# Mutating a nanobody against a Halomonas thioesterase domain

The target is a thioesterase domain-containing protein from Halomonas. Its site combines a partly hydrophobic strand surface with an adjoining acidic loop. Every structure and binding outcome here is computed rather than measured.

Target sequence: MSNPFIELVGAELVEQLPGQCLWRLDRRECHGNPHGSLHGGVISTLLDVACAYSGAIPLVPLKAVEANQRPATLSLTLQFLAKAKGNSFVAKGRRTGGGKRIFFAEAQLFSDDGTLVAMAMGSFCMQQADGLHATGEPANFDSI

Starting nanobody: EVQLVESGGGLVQAGGSLRLSCVASGIIIEESGMAWYRQPPGNERDWVATILWDVTLYADSVKGRFTVSRDNAKNTLYLQMNSLEPEDTATYYCWDGENKIWGQGTLVTVSS

Structure prediction before any mutation:
Amino acid sequence: MSNPFIELVGAELVEQLPGQCLWRLDRRECHGNPHGSLHGGVISTLLDVACAYSGAIPLVPLKAVEANQRPATLSLTLQFLAKAKGNSFVAKGRRTGGGKRIFFAEAQLFSDDGTLVAMAMGSFCMQQADGLHATGEPANFDSI
Amino acid sequence: EVQLVESGGGLVQAGGSLRLSCVASGIIIEESGMAWYRQPPGNERDWVATILWDVTLYADSVKGRFTVSRDNAKNTLYLQMNSLEPEDTATYYCWDGENKIWGQGTLVTVSS
Repeated sequence: MSNPFIELVGAELVEQLPGQCLWRLDRRECHGNPHGSLHGGVISTLLDVACAYSGAIPLVPLKAVEANQRPATLSLTLQFLAKAKGNSFVAKGRRTGGGKRIFFAEAQLFSDDGTLVAMAMGSFCMQQADGLHATGEPANFDSI
Repeated sequence: EVQLVESGGGLVQAGGSLRLSCVASGIIIEESGMAWYRQPPGNERDWVATILWDVTLYADSVKGRFTVSRDNAKNTLYLQMNSLEPEDTATYYCWDGENKIWGQGTLVTVSS
């Protein structure tokens, strides 16, 4: 999956299925503070991509012209539950609801020692292939 | 209430194998970060292995010899331990990282 910021951070997609995904981060020095915890921004990036990419593959196959790619984050709420110490971290995102254009998702981040270190929930918007929304048409929430 | 019950420990000769089990109740282990730790006699608990959905992670000292897995239908976590060495002697605990719950432990003794 090609995204310059995700590549800069070093997060890797492990698995992506309709309604869920797994991401892994192997820790680099640039991710943390001197005390060995991940920076809150890195944690936020992992949870954001886990949520967003959990809904990127439709739960039910759609016509190719409808199913079109990269979700934009509309809202993301995070809870930081424990210090993120360790050498590897795994995030799982899952879609929790929504329709064609707007979906809701949640994610959890665990450290390599099995500790749950953070969680998030958010809302996301599916986008057109070229990133344009030429008409500005309102989202239709009735089609959940 | 969440409970974790380990079993499968015992005495085994060096080079041998054991399979540990951790039966969980009160949680769905598929949805939690599950890990194995061990406490050698007179020492602190050390992390051994973790399973997070389809990702498995191992301490360097056990890579290639130990395999963590789970059976979601039985709500059971496993640790397959091969090529055992006397240094693997410890009480082994399973750990639920979401609820922060330990099992009671199962003793593994590896004789030379």

Numbering is sequential along each chain and follows no antibody scheme. Initially, the binder's CDR2 lies against target strand residues L22, V90, K92 and F110, while binder Y37, W47, T50 and G97 hydrogen-bond to the backbone of target loop D112–L116. Each variant is made from the incumbent, the best design so far.

## G33S and L52Y

Binder G33 in CDR1 grazes target F110 and G114, and binder L52 in CDR2 rests on target V90 and F110. Is G33S with L52Y an upgrade for binding?

Result: No, it is a large predicted downgrade, and the starting design stays. No reliable pose emerges, so contacts cannot explain the loss.

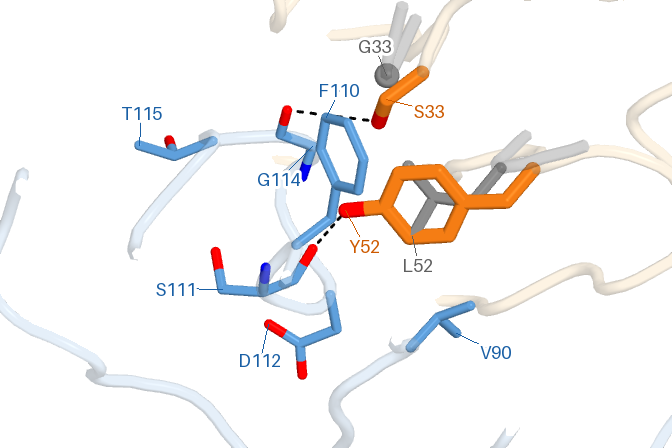
G33S and L52Y near target V90, F110 and G114, with old side chains gray, new ones orange and target residues blue. These views use one predicted model apiece and draw its polar contacts as dashes; a bond that most other predictions lack is treated as absent in the text.

## A35L and V55F

Binder A35 in CDR1 brushes target D113 and G114, while binder V55 in CDR2 meets target V90. Do A35L and V55F damage the interface?

Result: Yes, binding is predicted to suffer badly, and both are dropped. The binder cannot be placed with confidence; either larger side chain may crowd the interface.

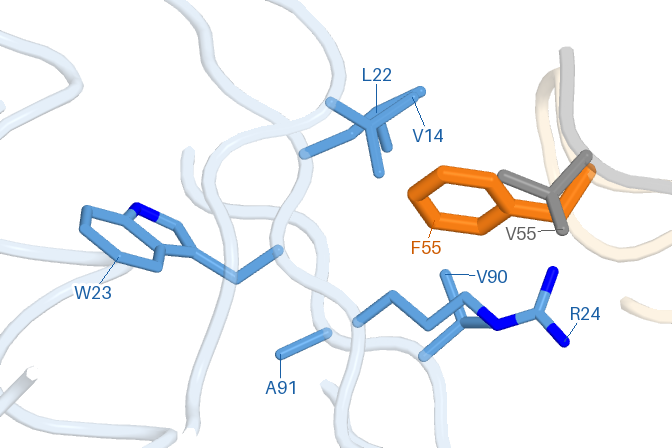
V55F near target V14, L22 and V90, overlaid on the earlier design's pose.

## V55A and G97N

Binder V55 touches target V90, and binder G97 in CDR3 shares a backbone-to-backbone hydrogen bond with target L116. Is V55A with G97N positive, negative or null for affinity?

Result: Strongly negative, by prediction, so the incumbent stands. The pose is uncertain. Alanine offers less hydrophobic surface, and asparagine may not fit where glycine does.

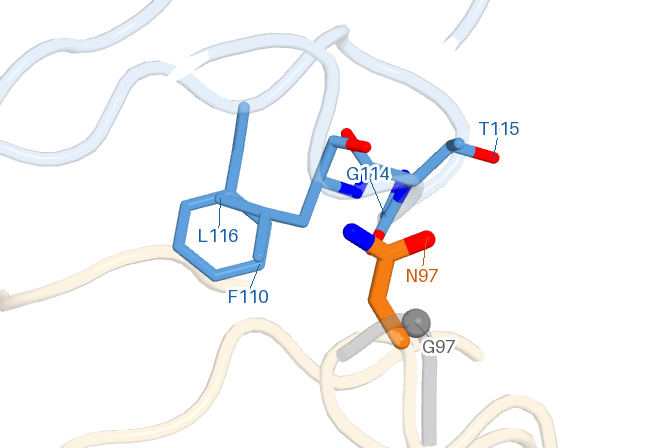
G97N near target G114, T115 and L116, overlaid on the earlier design's pose.

## G97L and E98P

In the binder's CDR3, G97 hydrogen-bonds to target L116 and E98 leans against it. Should the G97L and E98P variant be considered a downgrade?

Result: Yes, a steep predicted downgrade, and neither is kept. There is no dependable pose. Losing glycine and adding proline both restrict the backbone, which may distort CDR3.

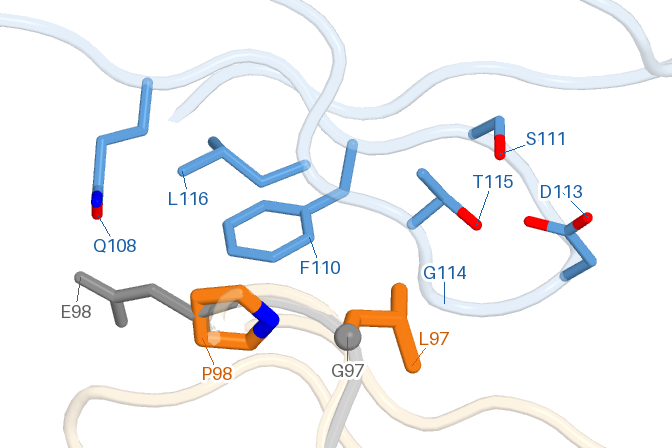
G97L and E98P near target F110 and L116, overlaid on the earlier design's pose.

## V55L and G97L

Binder V55 sits on target V90, and binder G97 pairs with the backbone of target L116. Is V55L with G97L an upgrade over the incumbent?

Result: No, it is modelled as a major downgrade and discarded. The pose is again unresolved. G97L is a recurring suspect, though it has not been isolated.

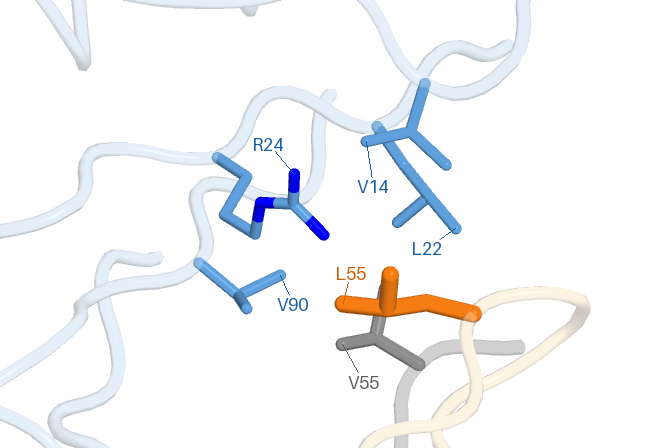
V55L near target V14, L22, R24 and V90.

## G33P and E98Q

Binder G33 skims target F110 and G114, and binder E98 lies against target L116. Do G33P and E98Q harm the interface?

Result: Yes, predicted binding suffers, and the incumbent remains. Binder P33 settles on target F110, but binder Q98 leaves target L116 and only grazes Q108 and F110. Binder W53 trades target V90 and F110 for Q20 and C21, and binder T50 loses its packing against target D112. These losses may outweigh the proline's contact.

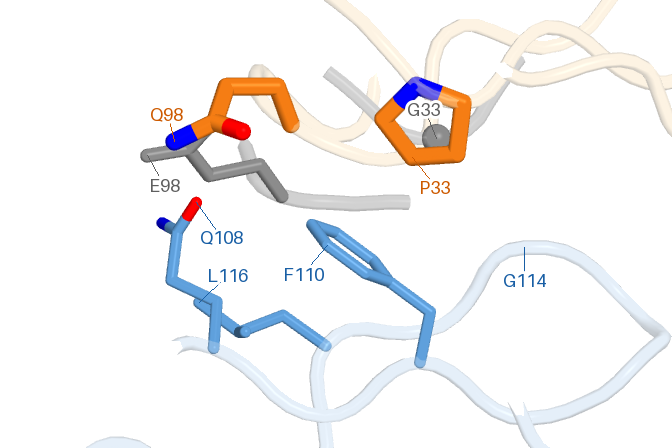
G33P and E98Q near target Q108, F110 and L116.

## G33L and G97L

Binder G33 lies just within reach of target F110 and G114, while binder G97 bonds to target L116. How do G33L and G97L rate for affinity: positive, negative or null?

Result: Negative by a wide computed margin, so both glycines stay. No convincing pose forms, perhaps because these positions have little room for leucine.

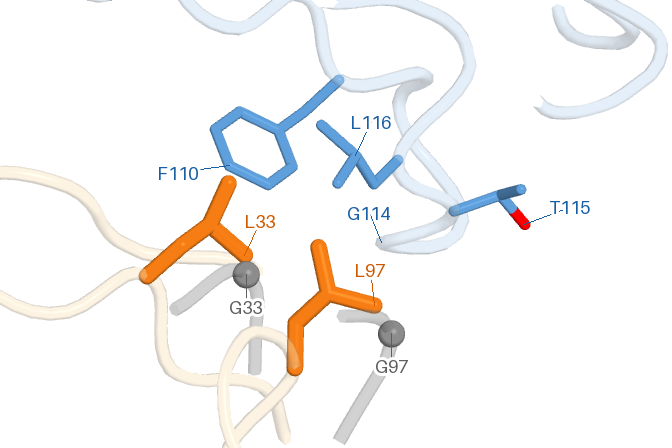
G33L and G97L near target F110, G114 and L116.

## L52I and W53F

Binder L52 contacts target V90 and F110, and its CDR2 neighbor W53 spans target L22, V90, K92 and F110. Does L52I with W53F count as a downgrade?

Result: No, it is a predicted upgrade and becomes the incumbent. Binder I52 keeps leucine's partners, while F53 retains only target L22 and K92. Binder Y37 loses its hydrogen bond to the target D113 backbone. The contacts do not explain the gain, though the new shapes may fit the strands more comfortably.

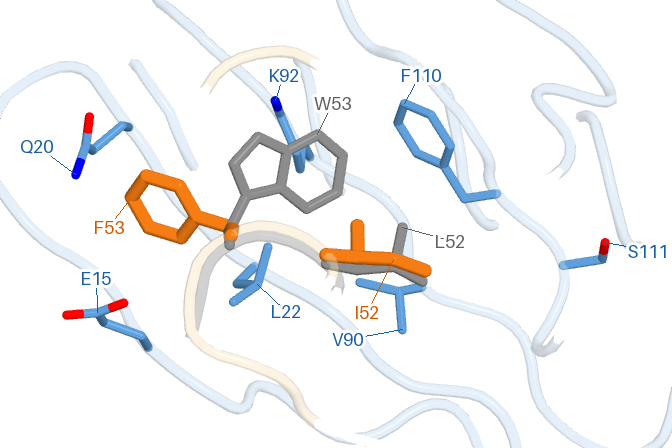
L52I and W53F near target L22, V90, K92 and F110.

## G33R and L57Q

Binder G33 lightly touches target F110 and G114, and binder L57 in CDR2 rests against target S88 and D112. Are G33R and L57Q an upgrade for binding?

Result: No, they are a severe predicted downgrade and are set aside. Without a trustworthy pose the cause is unclear, though arginine may be too bulky here.

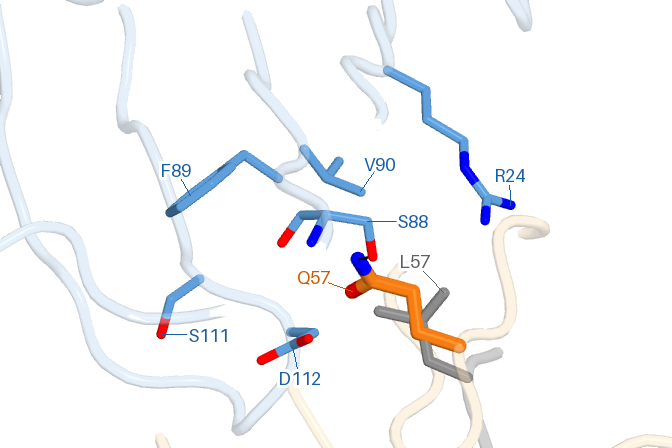
L57Q near target R24, S88 and D112.

## I52T and V55I

Binder I52 covers target V90 and F110, and binder V55 now meets target V14 and V90. Do I52T and V55I damage the interface?

Result: Yes, binding is expected to suffer greatly, and the incumbent holds. The binder has no well-defined placement. Threonine may be costly because it brings a hydroxyl to a hydrophobic patch.

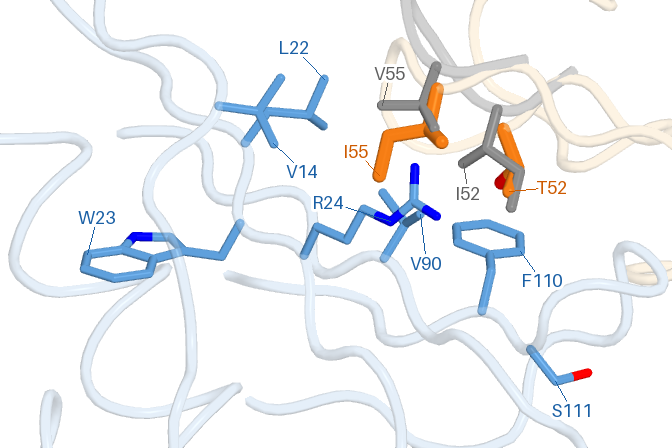
I52T and V55I near target V14, V90 and F110, overlaid on the earlier design's pose.

## F53Y and V55I

Binder F53 lies on target L22 and K92, and binder V55 on target V14 and V90. Is F53Y with V55I positive, negative or null for affinity?

Result: Positive, by prediction, and both are carried forward. Binder Y53 adds contact with target F110 and a hydrogen bond to target Q108, while binder I55 extends to target L22. Either the hydroxyl or the fuller hydrophobic packing could help. Since V55I is tolerated here, I52T looks the likelier cause of the previous loss.

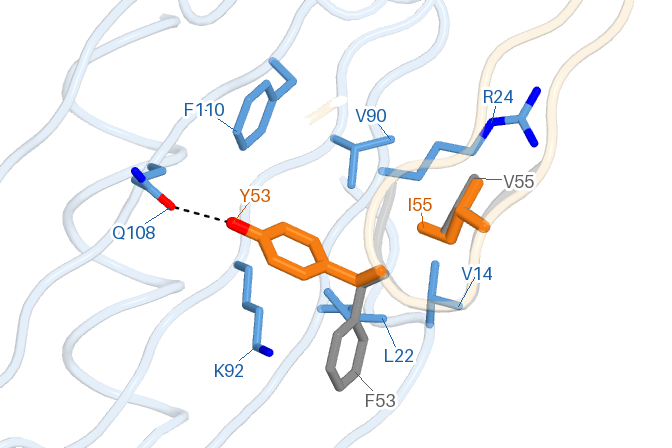
F53Y and V55I near target L22, K92, Q108 and F110.

## I55A and L57I

Binder I55 nestles among target V14, L22 and V90, and binder L57 touches target D112. Should I55A with L57I be considered a downgrade?

Result: Yes, a predicted downgrade, and neither is adopted. Binder A55 reaches only target V90, while binder I57 still meets target D112. The lost hydrophobic contact at position 55 is the likelier reason.

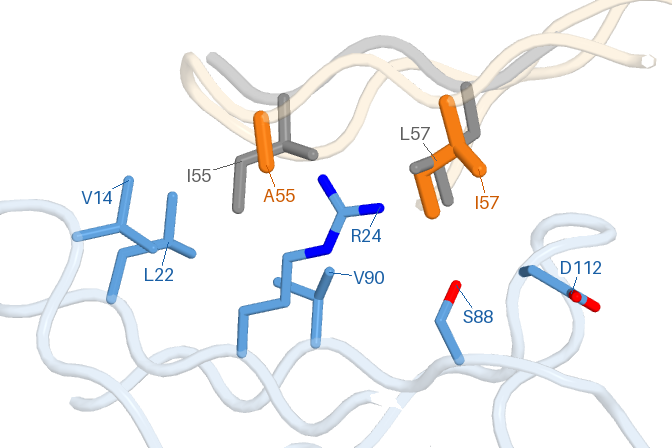
I55A and L57I near target V14, L22, V90 and D112.

## T50I and G97L

Binder T50 in CDR2 sits against target D112 and D113 and hydrogen-bonds to the D112 backbone; binder G97 bonds to target L116. Is T50I with G97L an upgrade?

Result: No, it is a large computed downgrade, leaving the incumbent unchanged. The binder docks differently, with I50 on target E15 and L22, and L97 on target V14. Both hydrogen bonds are gone, suggesting that they help set the orientation.

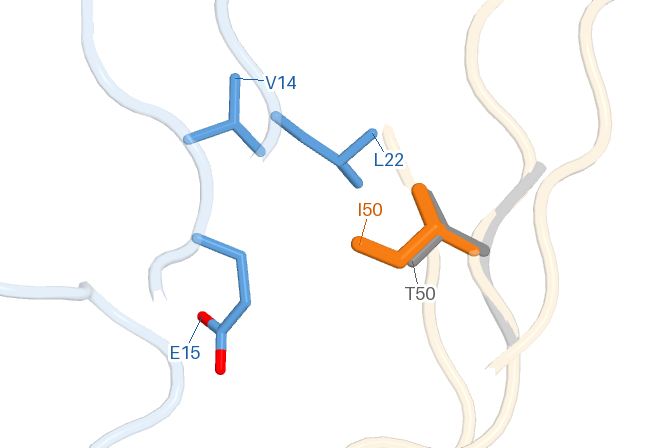
T50I near target V14, E15 and L22, with the earlier binder overlaid on the variant's pose.

## L57F and E98S

Binder L57 rests on target D112, and binder E98 on target L116. Do L57F and E98S harm the interface?

Result: No, they are predicted to benefit binding, and the variant becomes the incumbent. Binder F57 spreads across target R24, S88, V90 and D112. Binder S98 only brushes target F110, G114 and L116, and binder Y37 loses a hydrogen bond to target D113. The ring's broad coverage plausibly helps, as might removing a negative charge near an acidic loop.

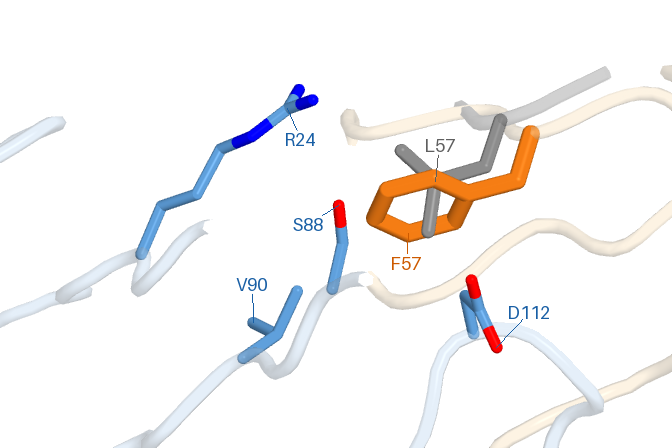
L57F near target R24, S88, V90 and D112.

## G33D and S98L

Binder G33 and S98 both graze target F110 and G114, and S98 also reaches target L116. Is G33D with S98L positive, negative or null for affinity?

Result: Heavily negative in the prediction, so both are rejected. Binder D33 forms a salt bridge with target K92 and presses on F110, while binder L98 skims target Q108 and L116. Binder D54 also escapes the like charge of target E15. However, binder G97 loses its backbone bond to target L116, and binder T50 its contact with target D113. Better charge pairing apparently cannot offset a looser hold on the loop.

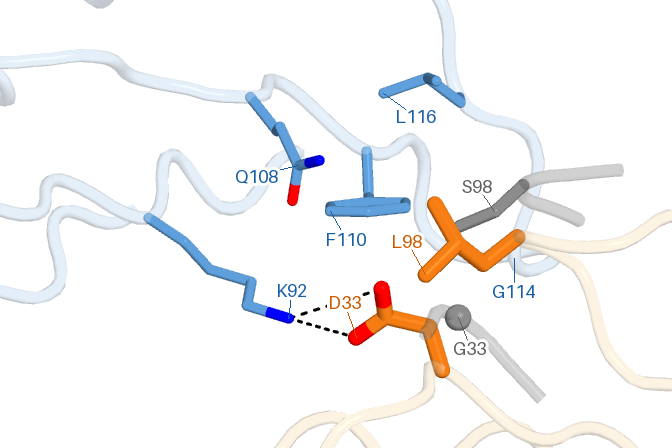
G33D and S98L near target K92, F110 and L116.

## What does this target want from a binder?

The best design carries L52I, W53Y, V55I, L57F and E98S. It is predicted to be far better than the start, with a confidently modelled interface.

Final sequence: EVQLVESGGGLVQAGGSLRLSCVASGIIIEESGMAWYRQPPGNERDWVATIIYDITFYADSVKGRFTVSRDNAKNTLYLQMNSLEPEDTATYYCWDGSNKIWGQGTLVTVSS

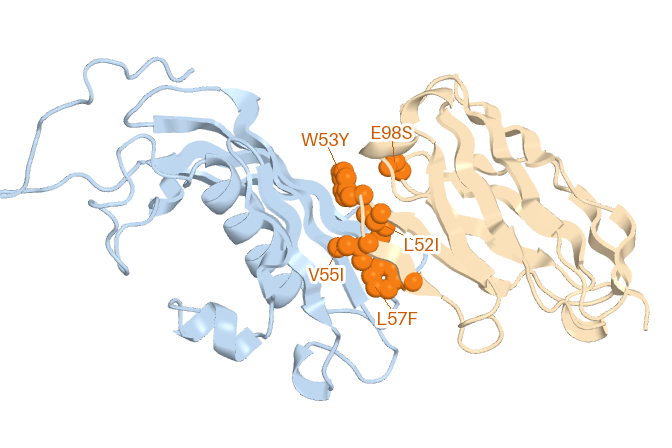
The whole final complex, with the target pale blue, the binder pale orange and mutated side chains as orange spheres.

On the strands, the predictions favor hydrophobic CDR2 side chains: isoleucine at 52 against target V90 and F110, tyrosine at 53 against target L22 and K92, isoleucine at 55 against target V14 and V90, and phenylalanine at 57 across target R24, S88, V90 and the loop's D112. The tyrosine's bond to target Q108 is absent from the final model, so it may be dispensable.

At the loop, they favor keeping hydrogen bonds to the target backbone: binder Y37 to D113, T50 to D112, and G97 and K100 to L116. Binder W47 adds packing against target D112 and D113, and binder W95 against target G114 and T115. A small serine suffices at binder position 98.

The predictions argue against replacing binder G33 or G97, enlarging A35, removing the T50 hydroxyl, making position 52 polar or shrinking position 55. Added bulk is no general remedy, since variants with leucine or phenylalanine at 55 also lose. Because all mutations come in pairs, each single-position preference remains an inference.